How does a binder grip a surface where greasy side chains sit among charged and polar ones? Covering the hydrocarbon is generally favourable, but any polar group covered along with it gives up water and needs a new partner. That is the problem posed by this site on a FeoA family protein from Tepidibacter, and the binder is a nanobody.

The target sequence is: MQTTLKDLDIEKKCIVIGLLNDGISRRRMLDLGIVPGALIEGIRKSPLGEPKLYKIKGALIALRKEETVNILVKIVEK

The starting nanobody is: QVQLQESGGGLVQPGGSLRLSCAASGTTVSSHTMGWYRQAPGKERELVASISSGGRTYYAESVEGRFTISRDNVKNTLYLQMNSLKPEDTAMYYCRDLKLDSWGQGTQVTVSS

Predicted complex (target, then binder):
């Protein structure tokens, strides 16, 4: 299923297929290892629902919906 | 209150074209990442095309080269131009404001041989 990283549920995994980010935001996503082919796992969300914590290349990275709506993914199906 | 209303669906022969419209109120289509999703019978709803506030676009592999997402900022409307339609494109099509997580009601596209 293709969608955005914002839609990835906790304890689910996805593979990045593209980025819609521009400028500094795009540079930051790429520096974090968020590139086509990368595996991302949803770890948990804060008590207020944002930011969410993701596992990316072994690192725990907090991202907000303003970023994750621009990260295109394919959800790993069971 | 955000409202998204799709139109332009219908019945079309294979190889035909349709243009879907998503008229928005209570939000600005040029300021948010917007997307078109579709849901075929018995399938999950899936992203077909999206466009960021900066104008970058994405297309699902199954529609690349046939569909074009665009917007008209004056009319505050999102479009999906669908060319070379196939029976596999038969689905309910939904407009979504991805920042606000708001959905339209959907418009049916049926491609019959």
């Amino acid at each position: 299923m293709q969608t955005t990283l914002k839609d990835l549920d906790i304890e689910k995994k996805c593979i990045v297929i593209g980025l819609l980010n521009d400028g500094i935001s795009r540079r930051r996503m790429l520096d974090l290892g968020i590139v086509p082919g990368a595996l991302i796992e949803g770890i948990r969300k804060s008590p207020l629902g944002e930011p969410k914590l993701y596992k990316i290349k072994g690192a725990l990275i907090a991202l907000r919906k303003e970023e994750t709506v621009n990260i295109l993914v394919k959800i790993v199906e069971k | 209150q955000v409202q998204l209303q799709e139109s332009g669906g219908g019945l079309v022969q294979p190889g035909g074209s349709l243009r879907l419209s998503c008229a928005a109120s209570g939000t600005t289509v040029s300021s948010h990442t917007m997307g078109w999703y579709r849901q075929a019978p018995g399938k999950e709803r899936e992203l077909v095309a999206s466009i960021s506030s900066g104008g970058r676009t994405y297309y699902a592999e199954s529609v690349e080269g046939r569909f074009t997402i665009s917007r008209d900022n004056v009319k505050n409307t999102l479009y999906l131009q669908m060319n070379s339609l196939k029976p596999e494109d038969t689905a309910m099509y939904y407009c979504r404001d991805l920042k606000l997580d708001s959905w339209g009601q959907g418009t049916q596209v049926t491609v019959s041989s």

Residues are numbered sequentially along each chain, without an antibody numbering scheme. All structures and outcomes here are computed rather than measured, and real binding may differ.

At the outset, the nanobody's framework residues Y37, E44 and L47 meet the target's N-terminal stretch, M1 to T3. CDR1 reaches target N70, CDR2 lies over the region around target L20, and CDR3 faces target T4, K6, D7 and V69. Each step edits the template, meaning the best design so far, and is compared with it. Edits always name nanobody residues.

How would R56->W change the interaction with the target? It is predicted to weaken it. In CDR2, R56 lies along target L20, D22 and R26, forming a salt bridge with D22 and a hydrogen bond to the N21 backbone. Tryptophan still touches L20 and hydrogen bonds to D22, but gives up the rest. Losing the charge pair probably costs more than is saved by removing a positive charge near R26. Arginine stays.

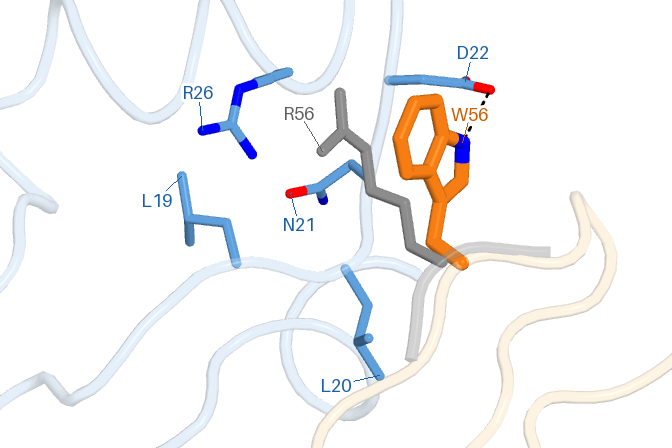
R56->W beside target L20, N21, D22 and R26, with the old side chain in gray, the new one in orange and target residues in blue. The close-ups each come from a single predicted structure, whose polar contacts are dashed; a bond that most other predictions lack is treated as absent in the text.

What's the likely effect of S50->V? Likely no real change in predicted binding. This CDR2 serine only grazes target L20 and L72. Valine rests against both, and nanobody L47 gains contact with target Q2. The greasier side chain looks a natural match for leucines, yet the extra contact brings no clear benefit, so the template keeps serine.

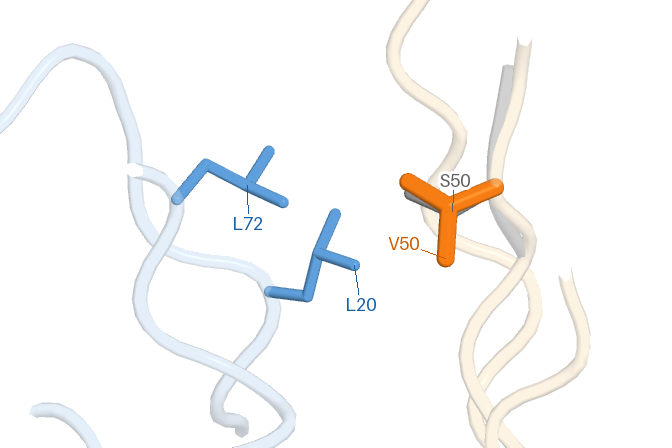
S50->V with target L20 and L72.

How is the thermodynamic favourability of binding affected by T33->K? It is expected to fall sharply. T33, in CDR1, hydrogen bonds to target N70. With lysine there, no reliable bound arrangement emerges, so new contacts cannot be read. A long, charged chain may simply not fit where the compact threonine does, and the edit is dropped.

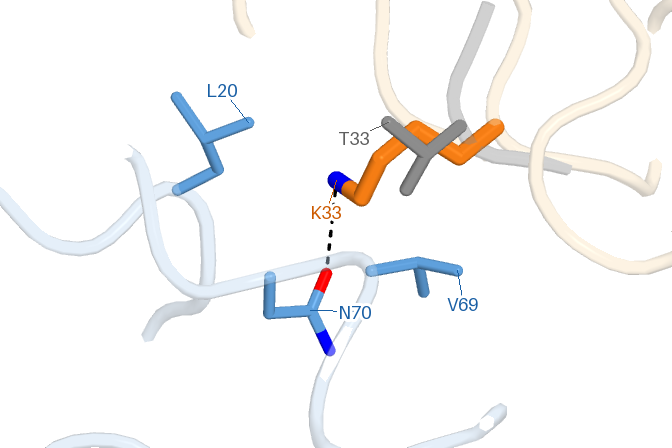
T33->K with target L20, V69 and N70.

Does L98->I reduce the binder's affinity for the target? No, predicted affinity increases. Both side chains sit against target T4 and V69 from CDR3, but with isoleucine the backbone also hydrogen bonds to target K6. Nanobody T33 now reaches target V69, and nanobody K99 meets target K65 and E66, although nanobody D101 loses its salt bridge with K6. Branching closer to the backbone may seat the loop better. I98 enters the template.

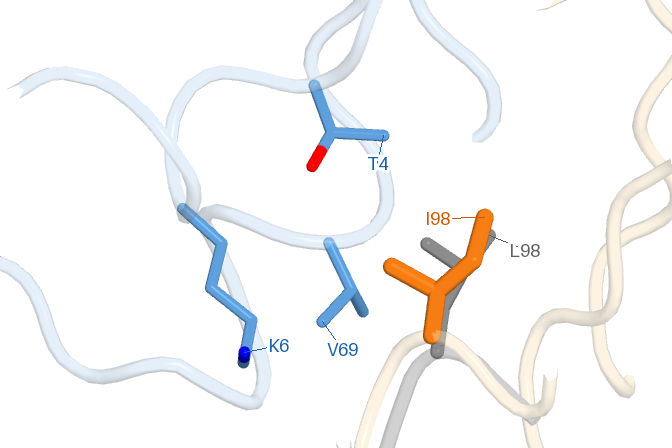
L98->I with target T4, K6 and V69.

How would T33->F + R96->N change the interaction? It would weaken it greatly, by prediction, and the complex can no longer be placed with certainty. The pair removes T33's hydrogen bond to target N70 and the salt bridge from R96, in CDR3, to target D7. Either a bulky ring or a missing charge could be responsible, and neither edit is kept.

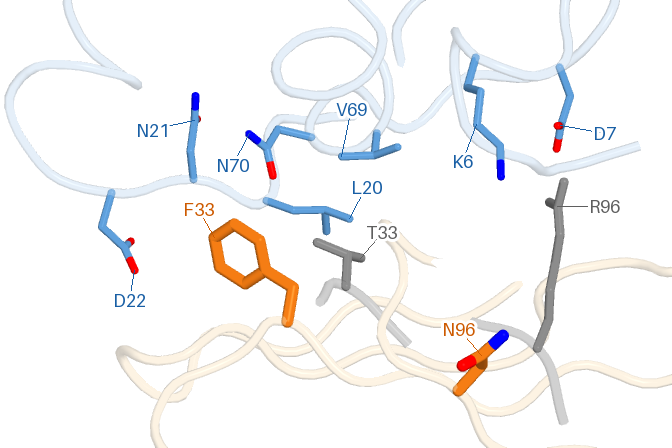
T33->F + R96->N with target K6, D7, L20, V69 and N70.

What's the likely effect of K99->P? Modelled binding stays about the same. K99, in CDR3, lies against target K65 and E66 and forms a salt bridge with the latter. Proline touches target V69 instead, and nanobody I98 loses its backbone hydrogen bond to target K6. Those polar links appear dispensable, or else the new hydrophobic contact offsets them. The template is unchanged.

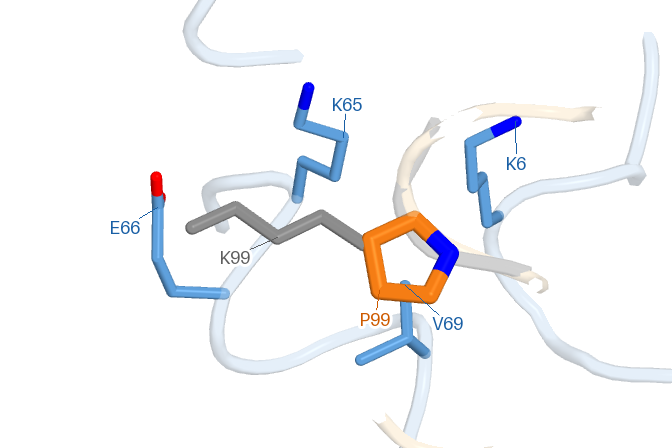
K99->P with target K6, K65, E66 and V69.

How is the favourability of binding affected by S52->Y + R56->Q? It goes down in the prediction. In CDR2, S52 touches target L20, and tyrosine extends that reach to N21 and N70. Glutamine at 56 hydrogen bonds to the target's L19 backbone but cannot replace the salt bridge with D22. Nanobody T33 also leaves target V69, and the hydrogen bond from I98 to target K6 disappears. Crowding, lost charge or both may be at work, and the pair is set aside.

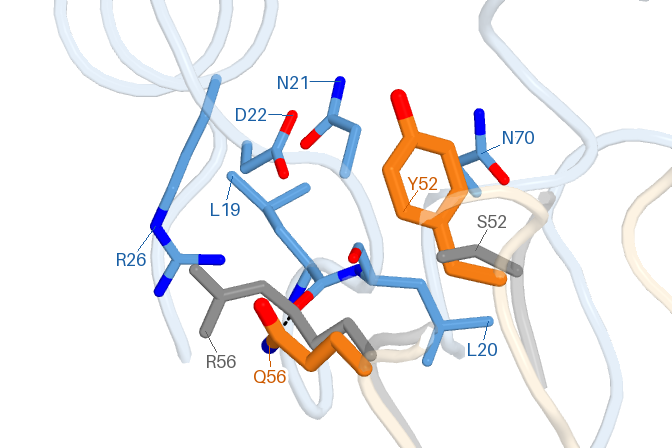
S52->Y + R56->Q with target L19, L20, N21, D22, R26 and N70.

Does Y58->R reduce affinity for the target? Yes, computed affinity drops steeply, leaving no trustworthy pose. Y58, in CDR2, lays its ring on I17 and L72 in the target's strands and hydrogen bonds to target Q2. A charged arginine is presumably a poor cover for those hydrophobic side chains. Tyrosine remains.

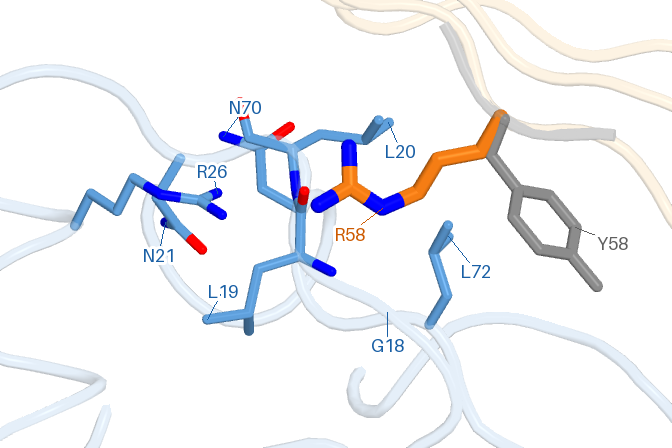
Y58->R laid onto the earlier design's pose, with target L19, L20, N70 and L72.

How would Y58->F change the interaction? It is expected to strengthen it. Phenylalanine keeps the ring against target I17 and L72 while shedding the hydroxyl and its hydrogen bond to Q2. That bond may not have repaid the cost of taking the hydroxyl out of water, which suggests that the ring is what matters. F58 joins I98 in the template.

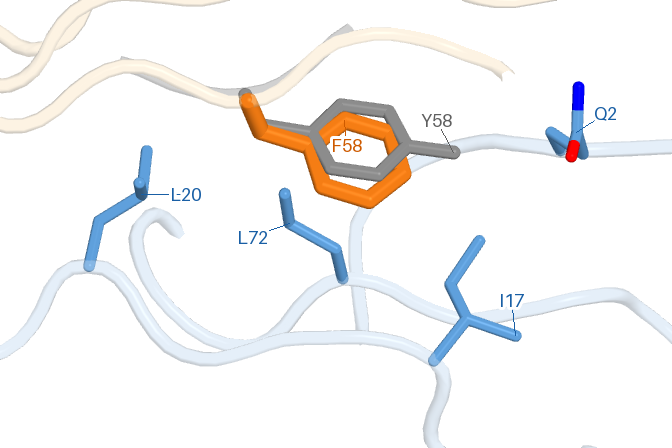
Y58->F with target Q2, I17, L20 and L72.

What's the likely effect of T33->W? Likely a large loss in predicted binding, with no dependable placement of the nanobody. Threonine offers both a small hydrophobic surface to target V69 and a hydrogen bond to N70. Every larger residue tried here, including phenylalanine in a paired edit, has given the same result, which points to limited room. T33 stays.

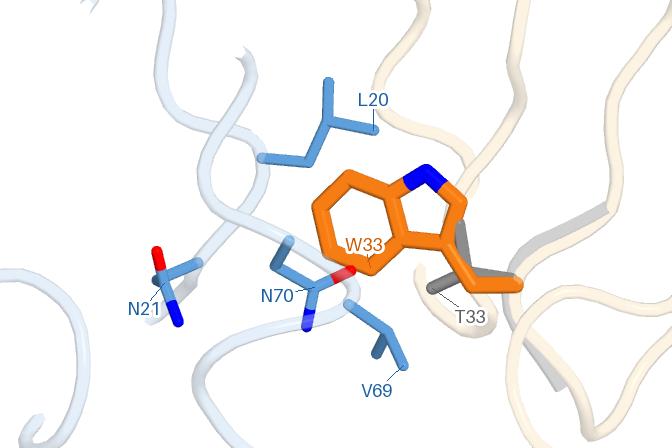
T33->W laid onto the earlier design's pose, with target L20, N21, V69 and N70.

How is the favourability of binding affected by D101->T? It is predicted to go down. At this CDR3 position, both aspartate and threonine merely brush target K6. Elsewhere, nanobody Y37 gains a hydrogen bond to target D7, and the backbones of K99 and L100 bond to target K6. However, nanobody R56 loses close contact with target D22, and K99 loses its salt bridge with target E66. The acid may help by attracting K6 from a distance, and it is retained.

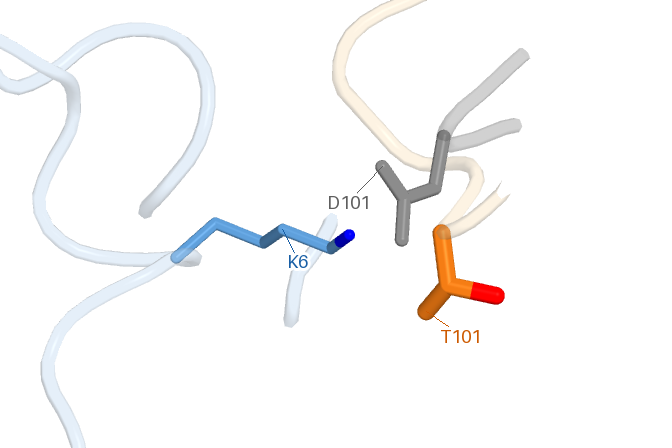
D101->T with target K6.

Does S50->G + D101->N reduce affinity? Yes, modelled affinity falls a long way. Glycine gives up serine's faint contact with target L72, while asparagine stays at the fringe of target K6 without a charge. Nanobody R56 again loosens against target D22, and K99 loses its contact with target K65 and its salt bridge with E66. Added flexibility or the missing acid could explain this, but the step cannot separate them. Neither edit carries forward.

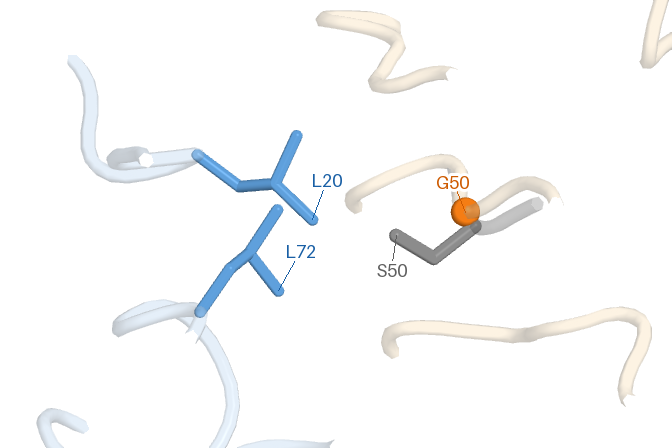
S50->G with target L20 and L72.

How would S52->H change the interaction? It would weaken it considerably, according to the prediction. Histidine keeps serine's contact with target L20 and adds N21. Meanwhile, nanobody T33 leaves target V69, R56 loosens against target D22, and I98 loses its hydrogen bond to target K6. With losses across all three CDRs, the ring seems to nudge the whole nanobody out of position. Serine stays.

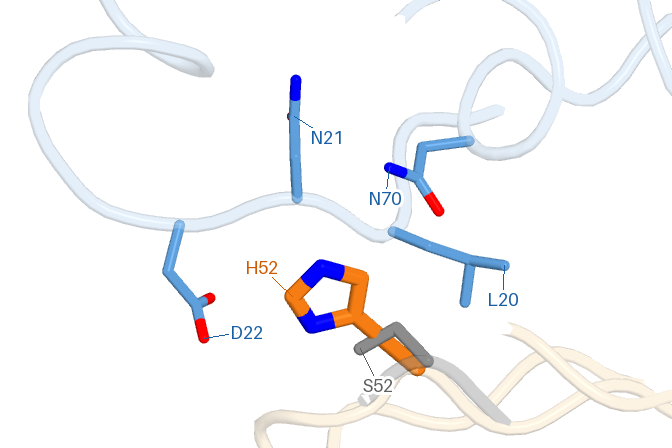
S52->H with target L20, N21, D22 and N70.

What's the likely effect of S31->E + S52->N? Likely a loss in computed binding. Position 31, in CDR1, has no lasting contact with the target before or after. N52 hydrogen bonds to target D22 and the L20 backbone, and nanobody F58 gains contact with L20. But R56 loses its hydrogen bond to the target's N21 backbone and its close fit with D22, and I98 loses its bond to target K6. Asparagine may compete with R56, although an effect of E31 cannot be excluded. Both serines remain.

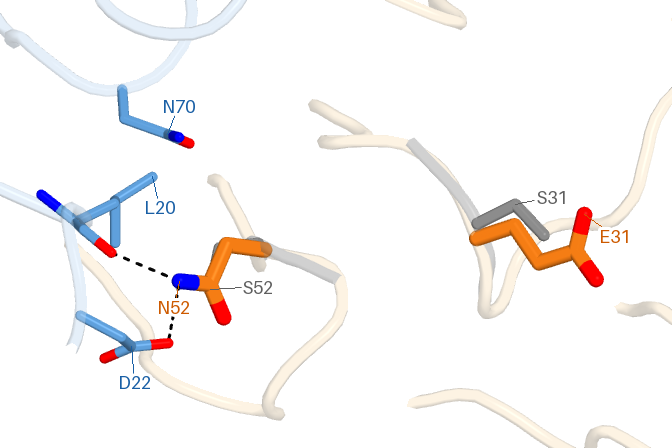
S31->E + S52->N with target L20, D22 and N70.

How is the favourability of binding affected by F58->W + K99->L? It is expected to go up. Tryptophan still covers target I17 and L72 and now reaches Q2. Leucine gives up the salt bridge with target E66 but stays against K65 and E66 and adds V69. Both edits spread hydrophobic surface over the target, a plausible source of the gain, though neither can be credited alone. Both enter the template.

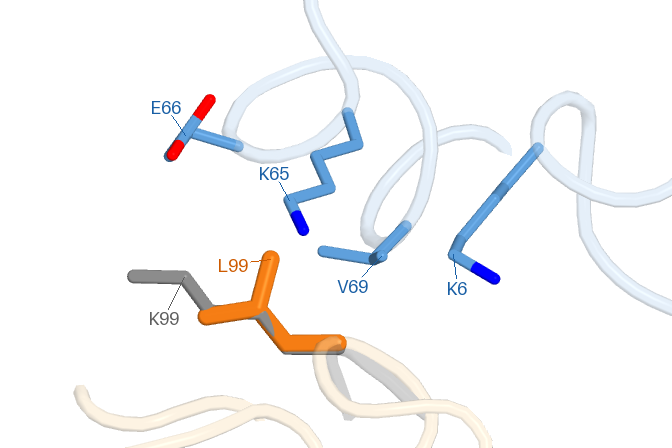
K99->L with target K6, K65, E66 and V69.

Does D101->Y reduce affinity? Yes, predicted affinity decreases sharply. Tyrosine rests against target K6, which aspartate only skims, and nanobody L100 gains a backbone hydrogen bond to K6. These added contacts do not explain the loss. Every replacement tried at 101 removes a negative charge, however, so longer-range attraction remains a reasonable guess. Aspartate stays.

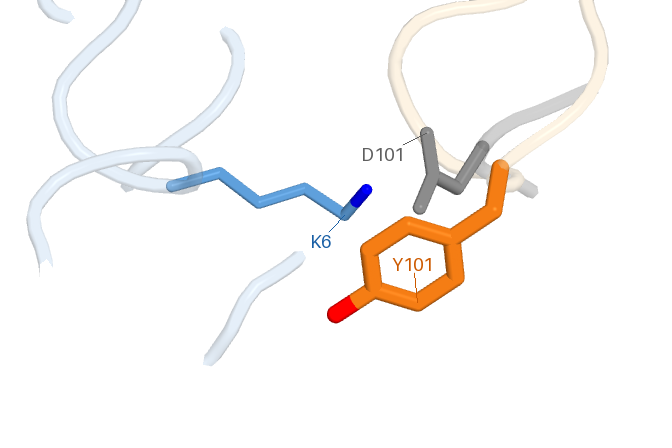
D101->Y with target K6.

The best design overall carries Y58->W + L98->I + K99->L. It is predicted to bind far better than the starting nanobody, and its interface is modelled with confidence.

Its sequence is: QVQLQESGGGLVQPGGSLRLSCAASGTTVSSHTMGWYRQAPGKERELVASISSGGRTWYAESVEGRFTISRDNVKNTLYLQMNSLKPEDTAMYYCRDILLDSWGQGTQVTVSS

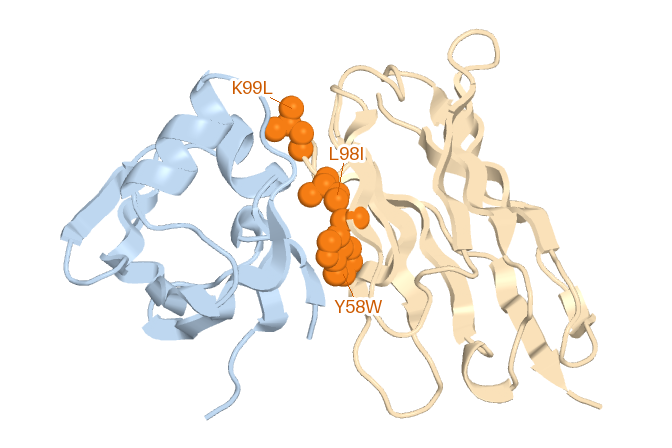
The whole final complex, with the target in pale blue, the binder in pale orange and side chains that differ from the start as orange spheres.

So what does this target want from a binder? The predictions favour a hydrophobic aromatic ring at nanobody position 58 over target I17 and L72, isoleucine at 98 against target T4 and V69, and, in company with W58, leucine at 99 beside target K65, E66 and V69. They favour small polar residues at 33 and 52, where threonine bonds to target N70 and serine fits against target L20.

Around these, the favoured design keeps R56 paired with target D22, R96 paired with target D7, and D101 near target K6, although R96 is never tested alone. Framework residues Y37, E44 and L47 hold the target's N-terminal stretch and are never varied. The predictions argue against bulk at 33 or 52, a positive charge at 58, and neutral replacements at 56 or 101. They also caution against judging an edit by its new contacts alone, since several variants here gain contacts while predicted binding falls.